A loop leucine, flanked by an asparagine and a lysine, sits amid the site on this target, a GIY-YIG domain-containing protein from the Patescibacteria group. The binder is a nanobody, numbered sequentially along its chain. Every structure and outcome here reflects a computed view of the interface, not an experiment.

Target: MPRILTWSSLQLLESSIIDNLPQEAGVYRLSYKSADGPYYVFYVGQADNIRERLTQHLNGINTNPCVTTYIKNLKCYFVYTLIAESNLRKDIERTNYDHFKPKCNVQMPAGNFIDINYN

Starting nanobody: QVQLVESGGGSAQPGGSLRLSCAVSGSISSIRVMGWFRQAPGKQRELVARIFRGDGSTNYADSVKGRFTISRDNGWNTVYLQSNSLKPEDSAVYYCNVVTIEPDRPDPYQYWGQGTQVTVSS

Predicted starting complex, target first:
Amino acid sequence: MPRILTWSSLQLLESSIIDNLPQEAGVYRLSYKSADGPYYVFYVGQADNIRERLTQHLNGINTNPCVTTYIKNLKCYFVYTLIAESNLRKDIERTNYDHFKPKCNVQMPAGNFIDINYN
Amino acid sequence: QVQLVESGGGSAQPGGSLRLSCAVSGSISSIRVMGWFRQAPGKQRELVARIFRGDGSTNYADSVKGRFTISRDNGWNTVYLQSNSLKPEDSAVYYCNVVTIEPDRPDPYQYWGQGTQVTVSS
């Protein structure tokens, strides 16, 4: 049985939405909408403060160039799950990386595979 | 790769209309966003309008809302800018812009047309 996580709804990556997020630790995914198909995850991450980290991505601060290019040039979205425990966040981040194979994660995240839900 | 050719520029009187077209060839399936930018002498290039392939939504600069309409053909081979109620401040070189995601590249890539002049007399 997978570990059941509470994922947010899909939300547009914009300041008005990010400014209302909790300042809590969690794991997130960044995506864009394909023309004929699903949303494609191009980056996965975790942070001690989800609001702060997503704001950084939106503004191109401490963000790798691949992620910045996506956000600058495409309509992007995010989901998150709040996870207070650091080791669990690392495991979820790694599991998201293995599952989605996001183009912008140049380094494999630390952490171990765990069986989780993705929605 | 894609190639872009703008057309439809020219002269208009205030209150007039022009329809700009941008013919797109090459890797059409890779296109994710099409749009129009403009640059007046001595000014920075600015966004005019974009249309997003994923959900069909559009984005307009405040200065053109209600006057300009971006559209495209069903095959995403041509993007249009219908420019109504033209003003002298709309005079600029208009550039077609296309954003692609290629199978063999990690990030989005931008292509630009050569530009087409729009001149609105005072």
């Amino acid at each position: 049985m997978p570990r059941i996580l509470t994922w947010s709804s899909l939300q547009l990556l914009e300041s008005s939405i990010i400014d209302n997020l909790p300042q809590e630790a969690g794991v997130y995914r960044l995506s864009y909408k394909s023309a004929d198909g699903p949303y494609y995850v191009f980056y996965v991450g975790q942070a001690d403060n989800i609001r702060e980290r997503l704001t950084q991505h939106l503004n191109g601060i401490n963000t790798n160039p691949c992620v910045t290019t996506y956000i600058k040039n495409l309509k992007c979205y995010f989901v998150y799950t709040l996870i207070a425990e650091s080791n669990l966040r690392k495991d979820i981040e790694r599991t998201n990386y293995d599952h989605f194979k996001p183009k912008c994660n140049v380094q494999m995240p630390a952490g171990n595979f765990i069986d989780i839900n993705y929605n | 790769q894609v190639q872009l050719v703008e057309s439809g520029g020219g002269s208009a009187q205030p209150g007039g209309s022009l329809r700009l077209s941008c013919a797109v060839s090459g890797s059409i399936s890779s296109i994710r966003v099409m749009g129009w930018f403009r640059q007046a002498p001595g000014k920075q290039r600015e966004l005019v309008a974009r249309i997003f392939r994923g959900d069909g939504s559009t984005n307009y600069a405040d200065s053109v809302k209600g006057r300009f309409t971006i559209s495209r053909d069903n095959g995403w081979n041509t993007v249009y800018l219908q420019s109504n109620s033209l003003k002298p401040e709309d005079s600029a070189v208009y550039y077609c812009n296309v954003v692609t995601i290629e199978p063999d590249r990690p990030d989005p890539y931008q292509y630009w047309g050569q530009g087409t002049q729009v001149t609105v007399s005072s």

Each mutant is compared with the baseline, the best design so far. Residues are the binder's unless marked as the target's.

## Ser57 and Pro106

Ser57 in CDR2 hydrogen-bonds to target Lys75, and the backbone of Pro106 in CDR3 to target Tyr70. Would a mutant with p.Ser57Gly and p.Pro106Ser bind more weakly than the baseline, or more strongly?

More weakly, the prediction says. No reliable pose emerges, but losing a hydroxyl and a rigid ring may loosen both loops.

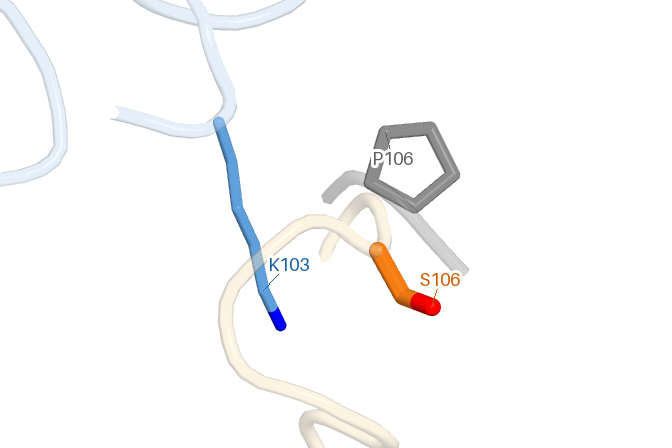
p.Pro106Ser overlaid on the earlier pose, with the old side chain gray, the new one orange and target Lys103 blue. These views use one predicted model apiece and draw its polar contacts as dashes; the description keeps to bonds found in a majority of the models.

## Phe52 and Gln110

Phe52 rests against target Leu74 and Lys75, while Gln110 hydrogen-bonds to target Asn73. Is combining p.Phe52Ser with p.Gln110Met neutral for binding?

No, it is predicted to be detrimental. The pose is uncertain, though serine offers little packing surface and methionine lacks the bonding amide.

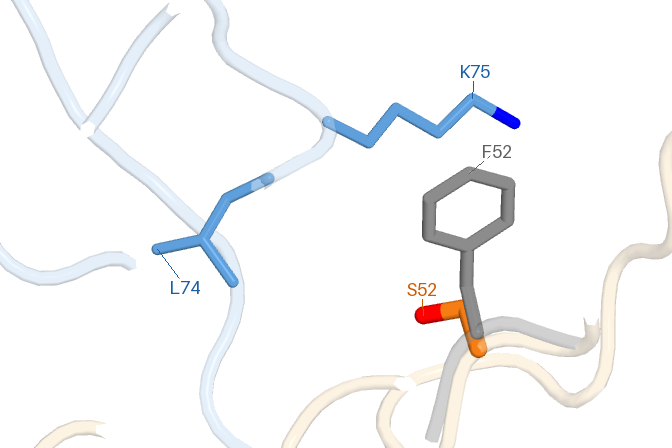
p.Phe52Ser overlaid on the earlier pose, beside target Leu74 and Lys75.

## Arg32 and Arg53

Arg32 in CDR1 lies against target Leu74, and Arg53 against target Ala35. Do p.Arg32Asn and p.Arg53Ala bring a gain in affinity?

Yes, predicted affinity improves greatly, and this becomes the baseline. Both contacts persist, and Asn32 adds a hydrogen bond to the backbone of target Lys33. Shedding two positive charges may also suit this lysine-rich site.

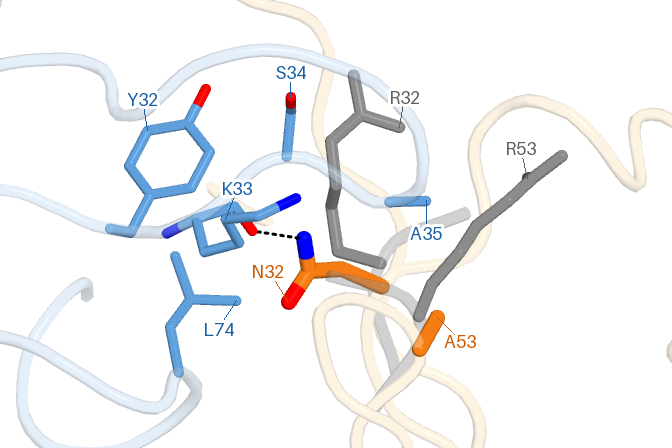
p.Arg32Asn and p.Arg53Ala near target Lys33, Ala35 and Leu74.

## Ser57 and Glu102

Ser57 bonds to target Lys75, whereas Glu102 has no steady partner. Would p.Ser57Thr with p.Glu102Leu leave binding unaffected?

No, binding is expected to drop. Thr57 keeps the bond, and Leu102 grazes target Lys103. CDR3 gains contacts elsewhere, but Asn32 loses its bond to target Lys33, which may outweigh them.

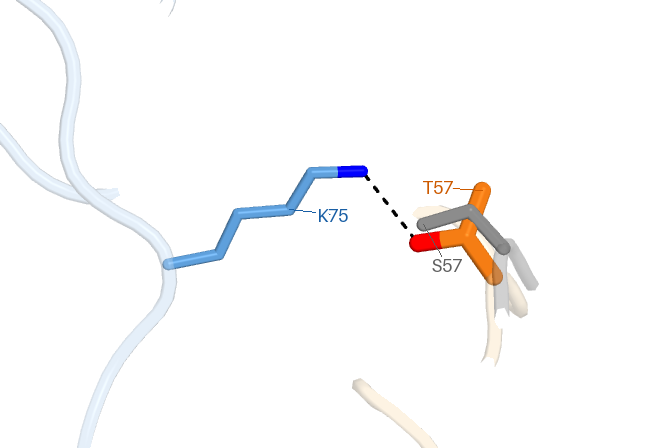
p.Ser57Thr beside target Lys75.

## Arg50, Gly54 and Glu102

Arg50 brushes target Lys72 and Asn73, Gly54 skims target Lys33 through Ala35, and Glu102 lacks a stable contact. Would p.Arg50Ser, p.Gly54Arg and p.Glu102Ile together weaken binding or strengthen it?

They weaken predicted binding greatly. The nanobody sits differently, with Ser50 just reaching target Pro65 and neither Arg54 nor Ile102 engaged. Perhaps arginine cannot fit where glycine approaches the target.

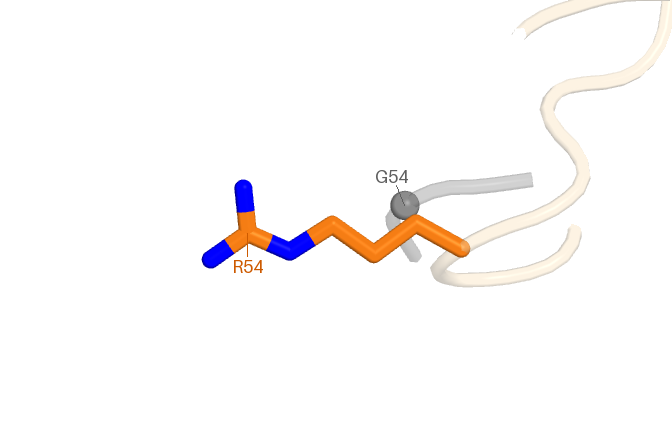
p.Gly54Arg, with the old binder overlaid on the new pose.

## Ile28, Asn32 and Ile101

Ile28 has no steady partner, Asn32 engages target Lys33 and Leu74, and Ile101 nestles among target Tyr32, Tyr70 and Leu74. Are p.Ile28Thr, p.Asn32Arg and p.Ile101Val neutral together?

No, they are computed to be highly detrimental. Arg32 touches target Ser34 and Leu74 without the backbone bond, and Val101 no longer reaches target Tyr70. Restoring arginine undoes part of an earlier improvement, making it a plausible but unproven cause.

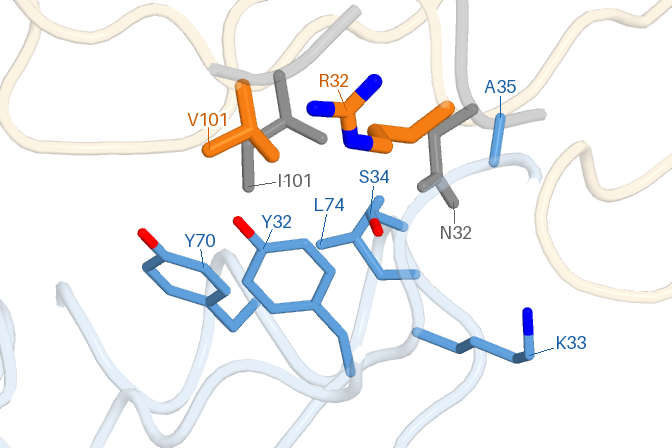
p.Asn32Arg and p.Ile101Val near target Tyr32, Lys33, Ser34, Tyr70 and Leu74.

## Arg105, Asp107 and Gln110

Arg105 grazes target Lys103, Asp107 brushes target Cys66, and Gln110 bonds to target Asn73. Do the substitutions p.Arg105Gly, p.Asp107Phe and p.Gln110Asn raise affinity?

Yes, modelled affinity improves, and all three join the baseline. The Gly105 backbone bonds to target Lys103, Phe107 settles against target Cys66 and Lys103, and Asn110 preserves the bond to target Asn73. Less charge repulsion and more nonpolar contact could both contribute.

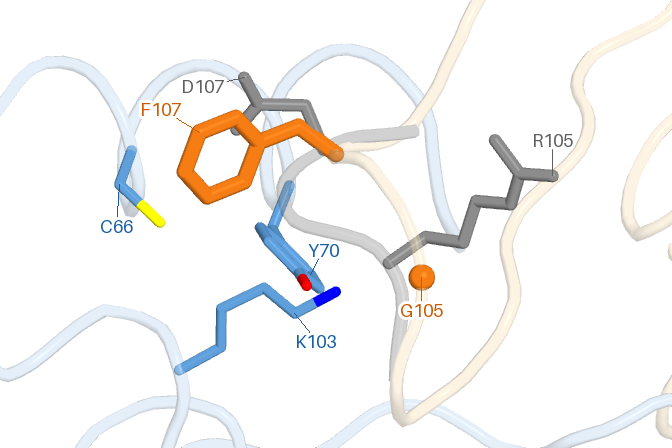
p.Asp107Phe and p.Arg105Gly near target Cys66, Tyr70 and Lys103.

## Val33, Phe107 and Pro108

Val33 touches target Leu74, Phe107 meets target Cys66 and Lys103, and Pro108 fits against target Thr69, Tyr70 and Leu74. Is binding unaffected by p.Val33Met, p.Phe107Tyr and p.Pro108Trp?

No, predicted binding falls sharply. Trp108 packs broadly and bonds to target Tyr70, but Met33 and Tyr107 scarcely touch the target, and Asn32, Ala53 and Gly54 lose contacts. The added bulk may pry CDR1 and CDR2 away.

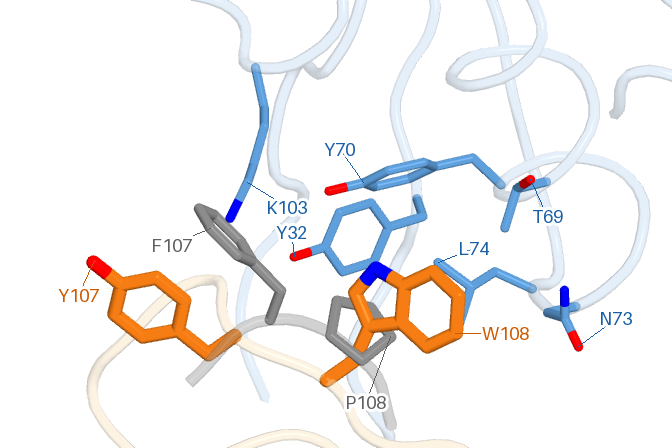
p.Pro108Trp and p.Phe107Tyr near target Tyr70, Leu74 and Lys103, with the old binder overlaid on the new pose.

## Met34 and Ile101

Met34 makes no lasting target contact, while Ile101 touches target Tyr32, Tyr70 and Leu74. Would a mutant with p.Met34Leu and p.Ile101Val be a weaker binder or a stronger one?

It is predicted to be stronger and becomes the baseline. Leu34 also lacks a partner, and Val101 keeps only target Tyr32 and Leu74. These contacts do not explain the gain.

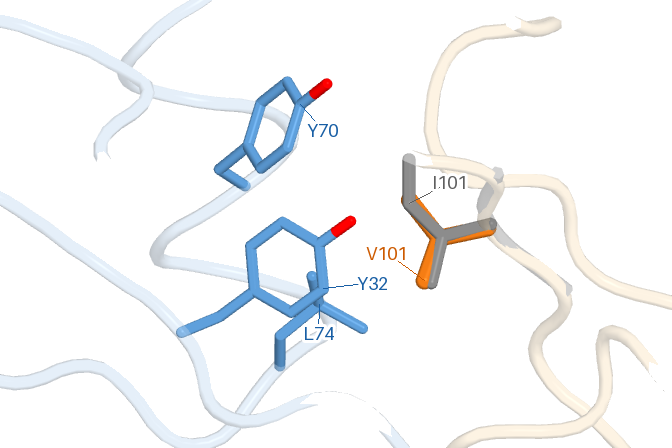
p.Ile101Val among target Tyr32, Tyr70 and Leu74.

## Val99 and Asn110

Val99 lightly touches target Asn73 and Leu74, and Asn110 bonds to that same asparagine. Is p.Val99Leu with p.Asn110Tyr a neutral change?

No, predicted binding suffers badly. Leu99 presses on target Asn73 and Tyr110 bonds to it, yet Val33, Gly54 and Phe107 lose contacts. Larger side chains here may wedge the surfaces apart.

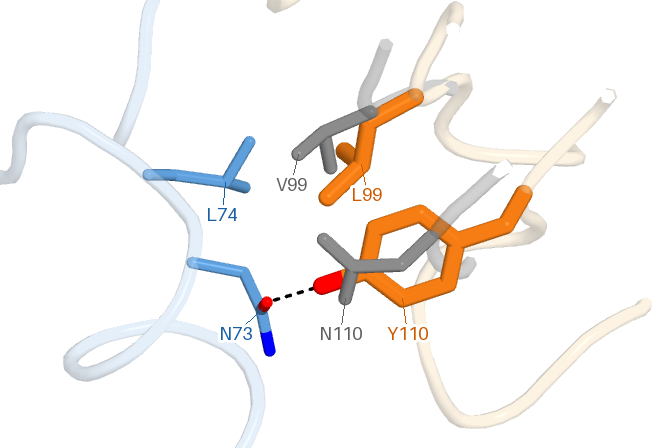
p.Val99Leu and p.Asn110Tyr beside target Asn73 and Leu74.

## Val101, Phe107 and Pro108

Val101, Phe107 and Pro108 together cover target Tyr32, Cys66, Thr69, Tyr70, Leu74 and Lys103. Do p.Val101Leu, p.Phe107Glu and p.Pro108Tyr increase affinity?

No, they greatly reduce computed affinity. No dependable pose results, but adding charge and reshaping this nonpolar cluster plausibly spoils its fit.

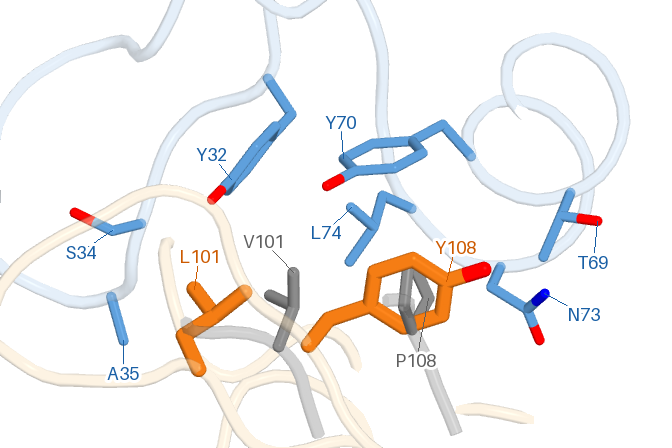
p.Pro108Tyr and p.Val101Leu near target Tyr32, Thr69, Tyr70 and Leu74.

## Ala53, Gly105 and Pro108

Ala53 touches target Ala35, Gly105 bonds to target Lys103, and Pro108 rests on target Thr69, Tyr70 and Leu74. Would p.Ala53Trp, p.Gly105Val and p.Pro108Thr leave binding as it is?

No, a steep drop is predicted. Trp53 keeps its partner and Thr108 bonds to target Asn73, but the Val105 backbone switches to target Tyr70, and Phe107 leaves target Cys66 and Lys103. The loop's shape may depend on glycine and proline.

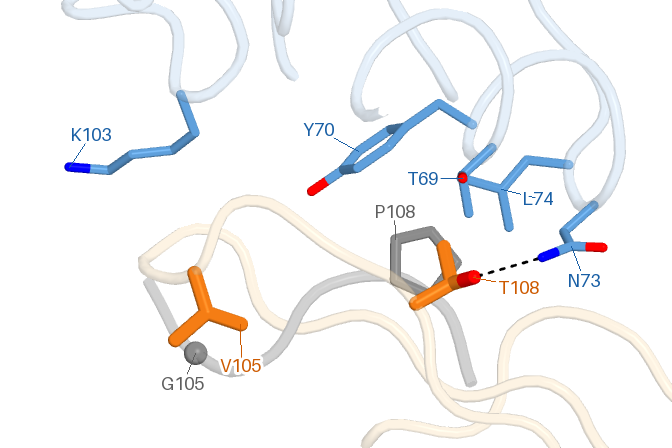
p.Pro108Thr and p.Gly105Val near target Tyr70, Asn73 and Lys103.

## Ser57 and Val101

Ser57 bonds to target Lys75, and Val101 lies against target Tyr32 and Leu74. Would p.Ser57Lys with p.Val101Tyr make binding weaker or stronger?

Far weaker, by prediction. Without a trustworthy pose, repulsion between lysines and crowding by tyrosine remain conjectures.

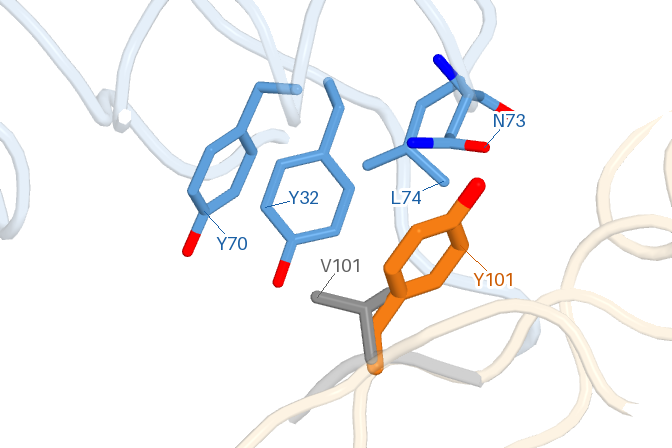
p.Val101Tyr overlaid on the earlier pose, near target Tyr32, Tyr70 and Leu74.

## Asp104 and Pro108

Asp104 skims target Lys103, while Pro108 sits on target Thr69, Tyr70 and Leu74. Are p.Asp104Arg and p.Pro108Tyr neutral as a pair?

No, they are modelled as very harmful. The pose shifts: Arg104 brushes the region around target Tyr40, Tyr108 trades target Thr69 for Asn73, and Gly54 and Gly105 lose their backbone bonds. Every mutant replacing Pro108 fares badly, suggesting its compact ring matters, although it never changes alone.

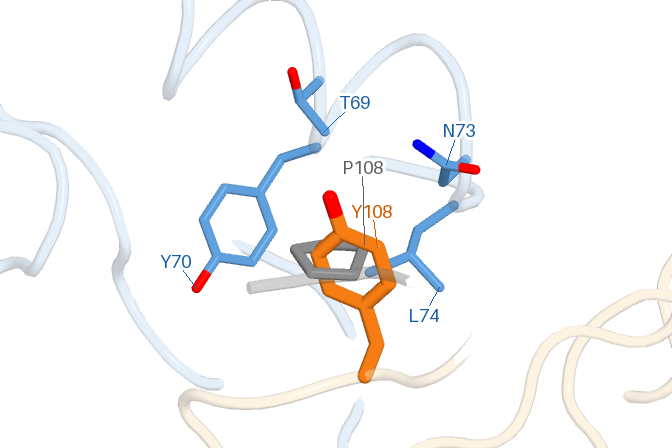
p.Pro108Tyr beside target Thr69, Tyr70, Asn73 and Leu74.

## Val101 and Glu102

Val101 contacts target Tyr32 and Leu74, and Glu102 now grazes target Tyr32 and Lys103. Do p.Val101Met and p.Glu102Met improve affinity?

No, they reduce predicted affinity. Met101 additionally reaches target Tyr70, and Met102 only brushes target Tyr32. Gly54 loses its bond to target Lys33, and Phe107 parts from target Lys103. Losing glutamate's charge near the target's lysines may contribute, as in both earlier mutants at 102.

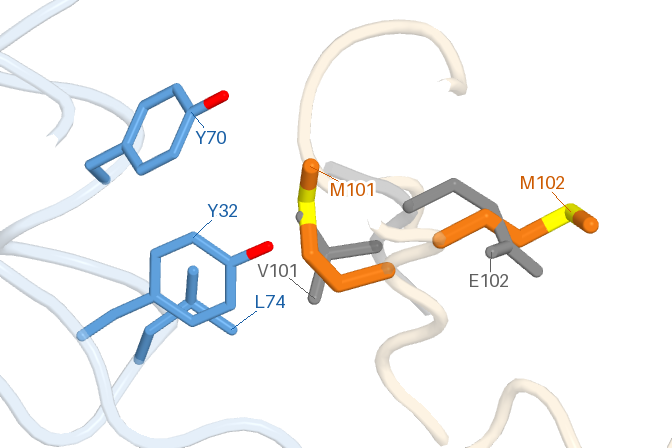
p.Val101Met and p.Glu102Met near target Tyr32, Tyr70 and Leu74.

## What the target wants

The best design carries p.Arg32Asn, p.Met34Leu, p.Arg53Ala, p.Ile101Val, p.Arg105Gly, p.Asp107Phe and p.Gln110Asn. Its interface is confidently modelled, and its predicted binding far exceeds that of the start.

Best design: QVQLVESGGGSAQPGGSLRLSCAVSGSISSINVLGWFRQAPGKQRELVARIFAGDGSTNYADSVKGRFTISRDNGWNTVYLQSNSLKPEDSAVYYCNVVTVEPDGPFPYNYWGQGTQVTVSS

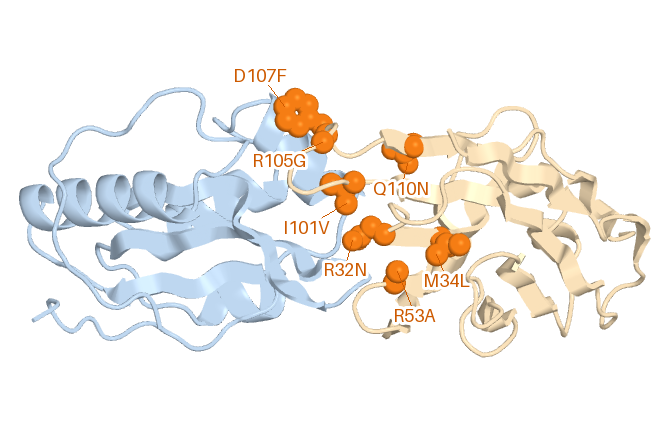
The final complex, with the target pale blue, the binder pale orange and the changed side chains as orange spheres.

The predictions favor compact nonpolar side chains, Val33, Val101 and Pro108, around target Leu74, with Phe107 across target Cys66, Tyr70 and Lys103. Small residues supply the surrounding hydrogen bonds: Asn32 and Gly54 to target Lys33, Gly105 to target Lys103, and Asn110 to target Asn73. Ala53 meets target Ala35, while target Lys75 is held by the Phe52 ring, the Ser57 hydroxyl and a salt bridge from Asp55.

Because the substitutions come in groups, their individual roles are inferred. Still, the predictions favor keeping Glu102, avoiding new positive charges, and avoiding extra bulk at 99, 101, 108 and 110, where a local contact gained often accompanies others lost across the interface.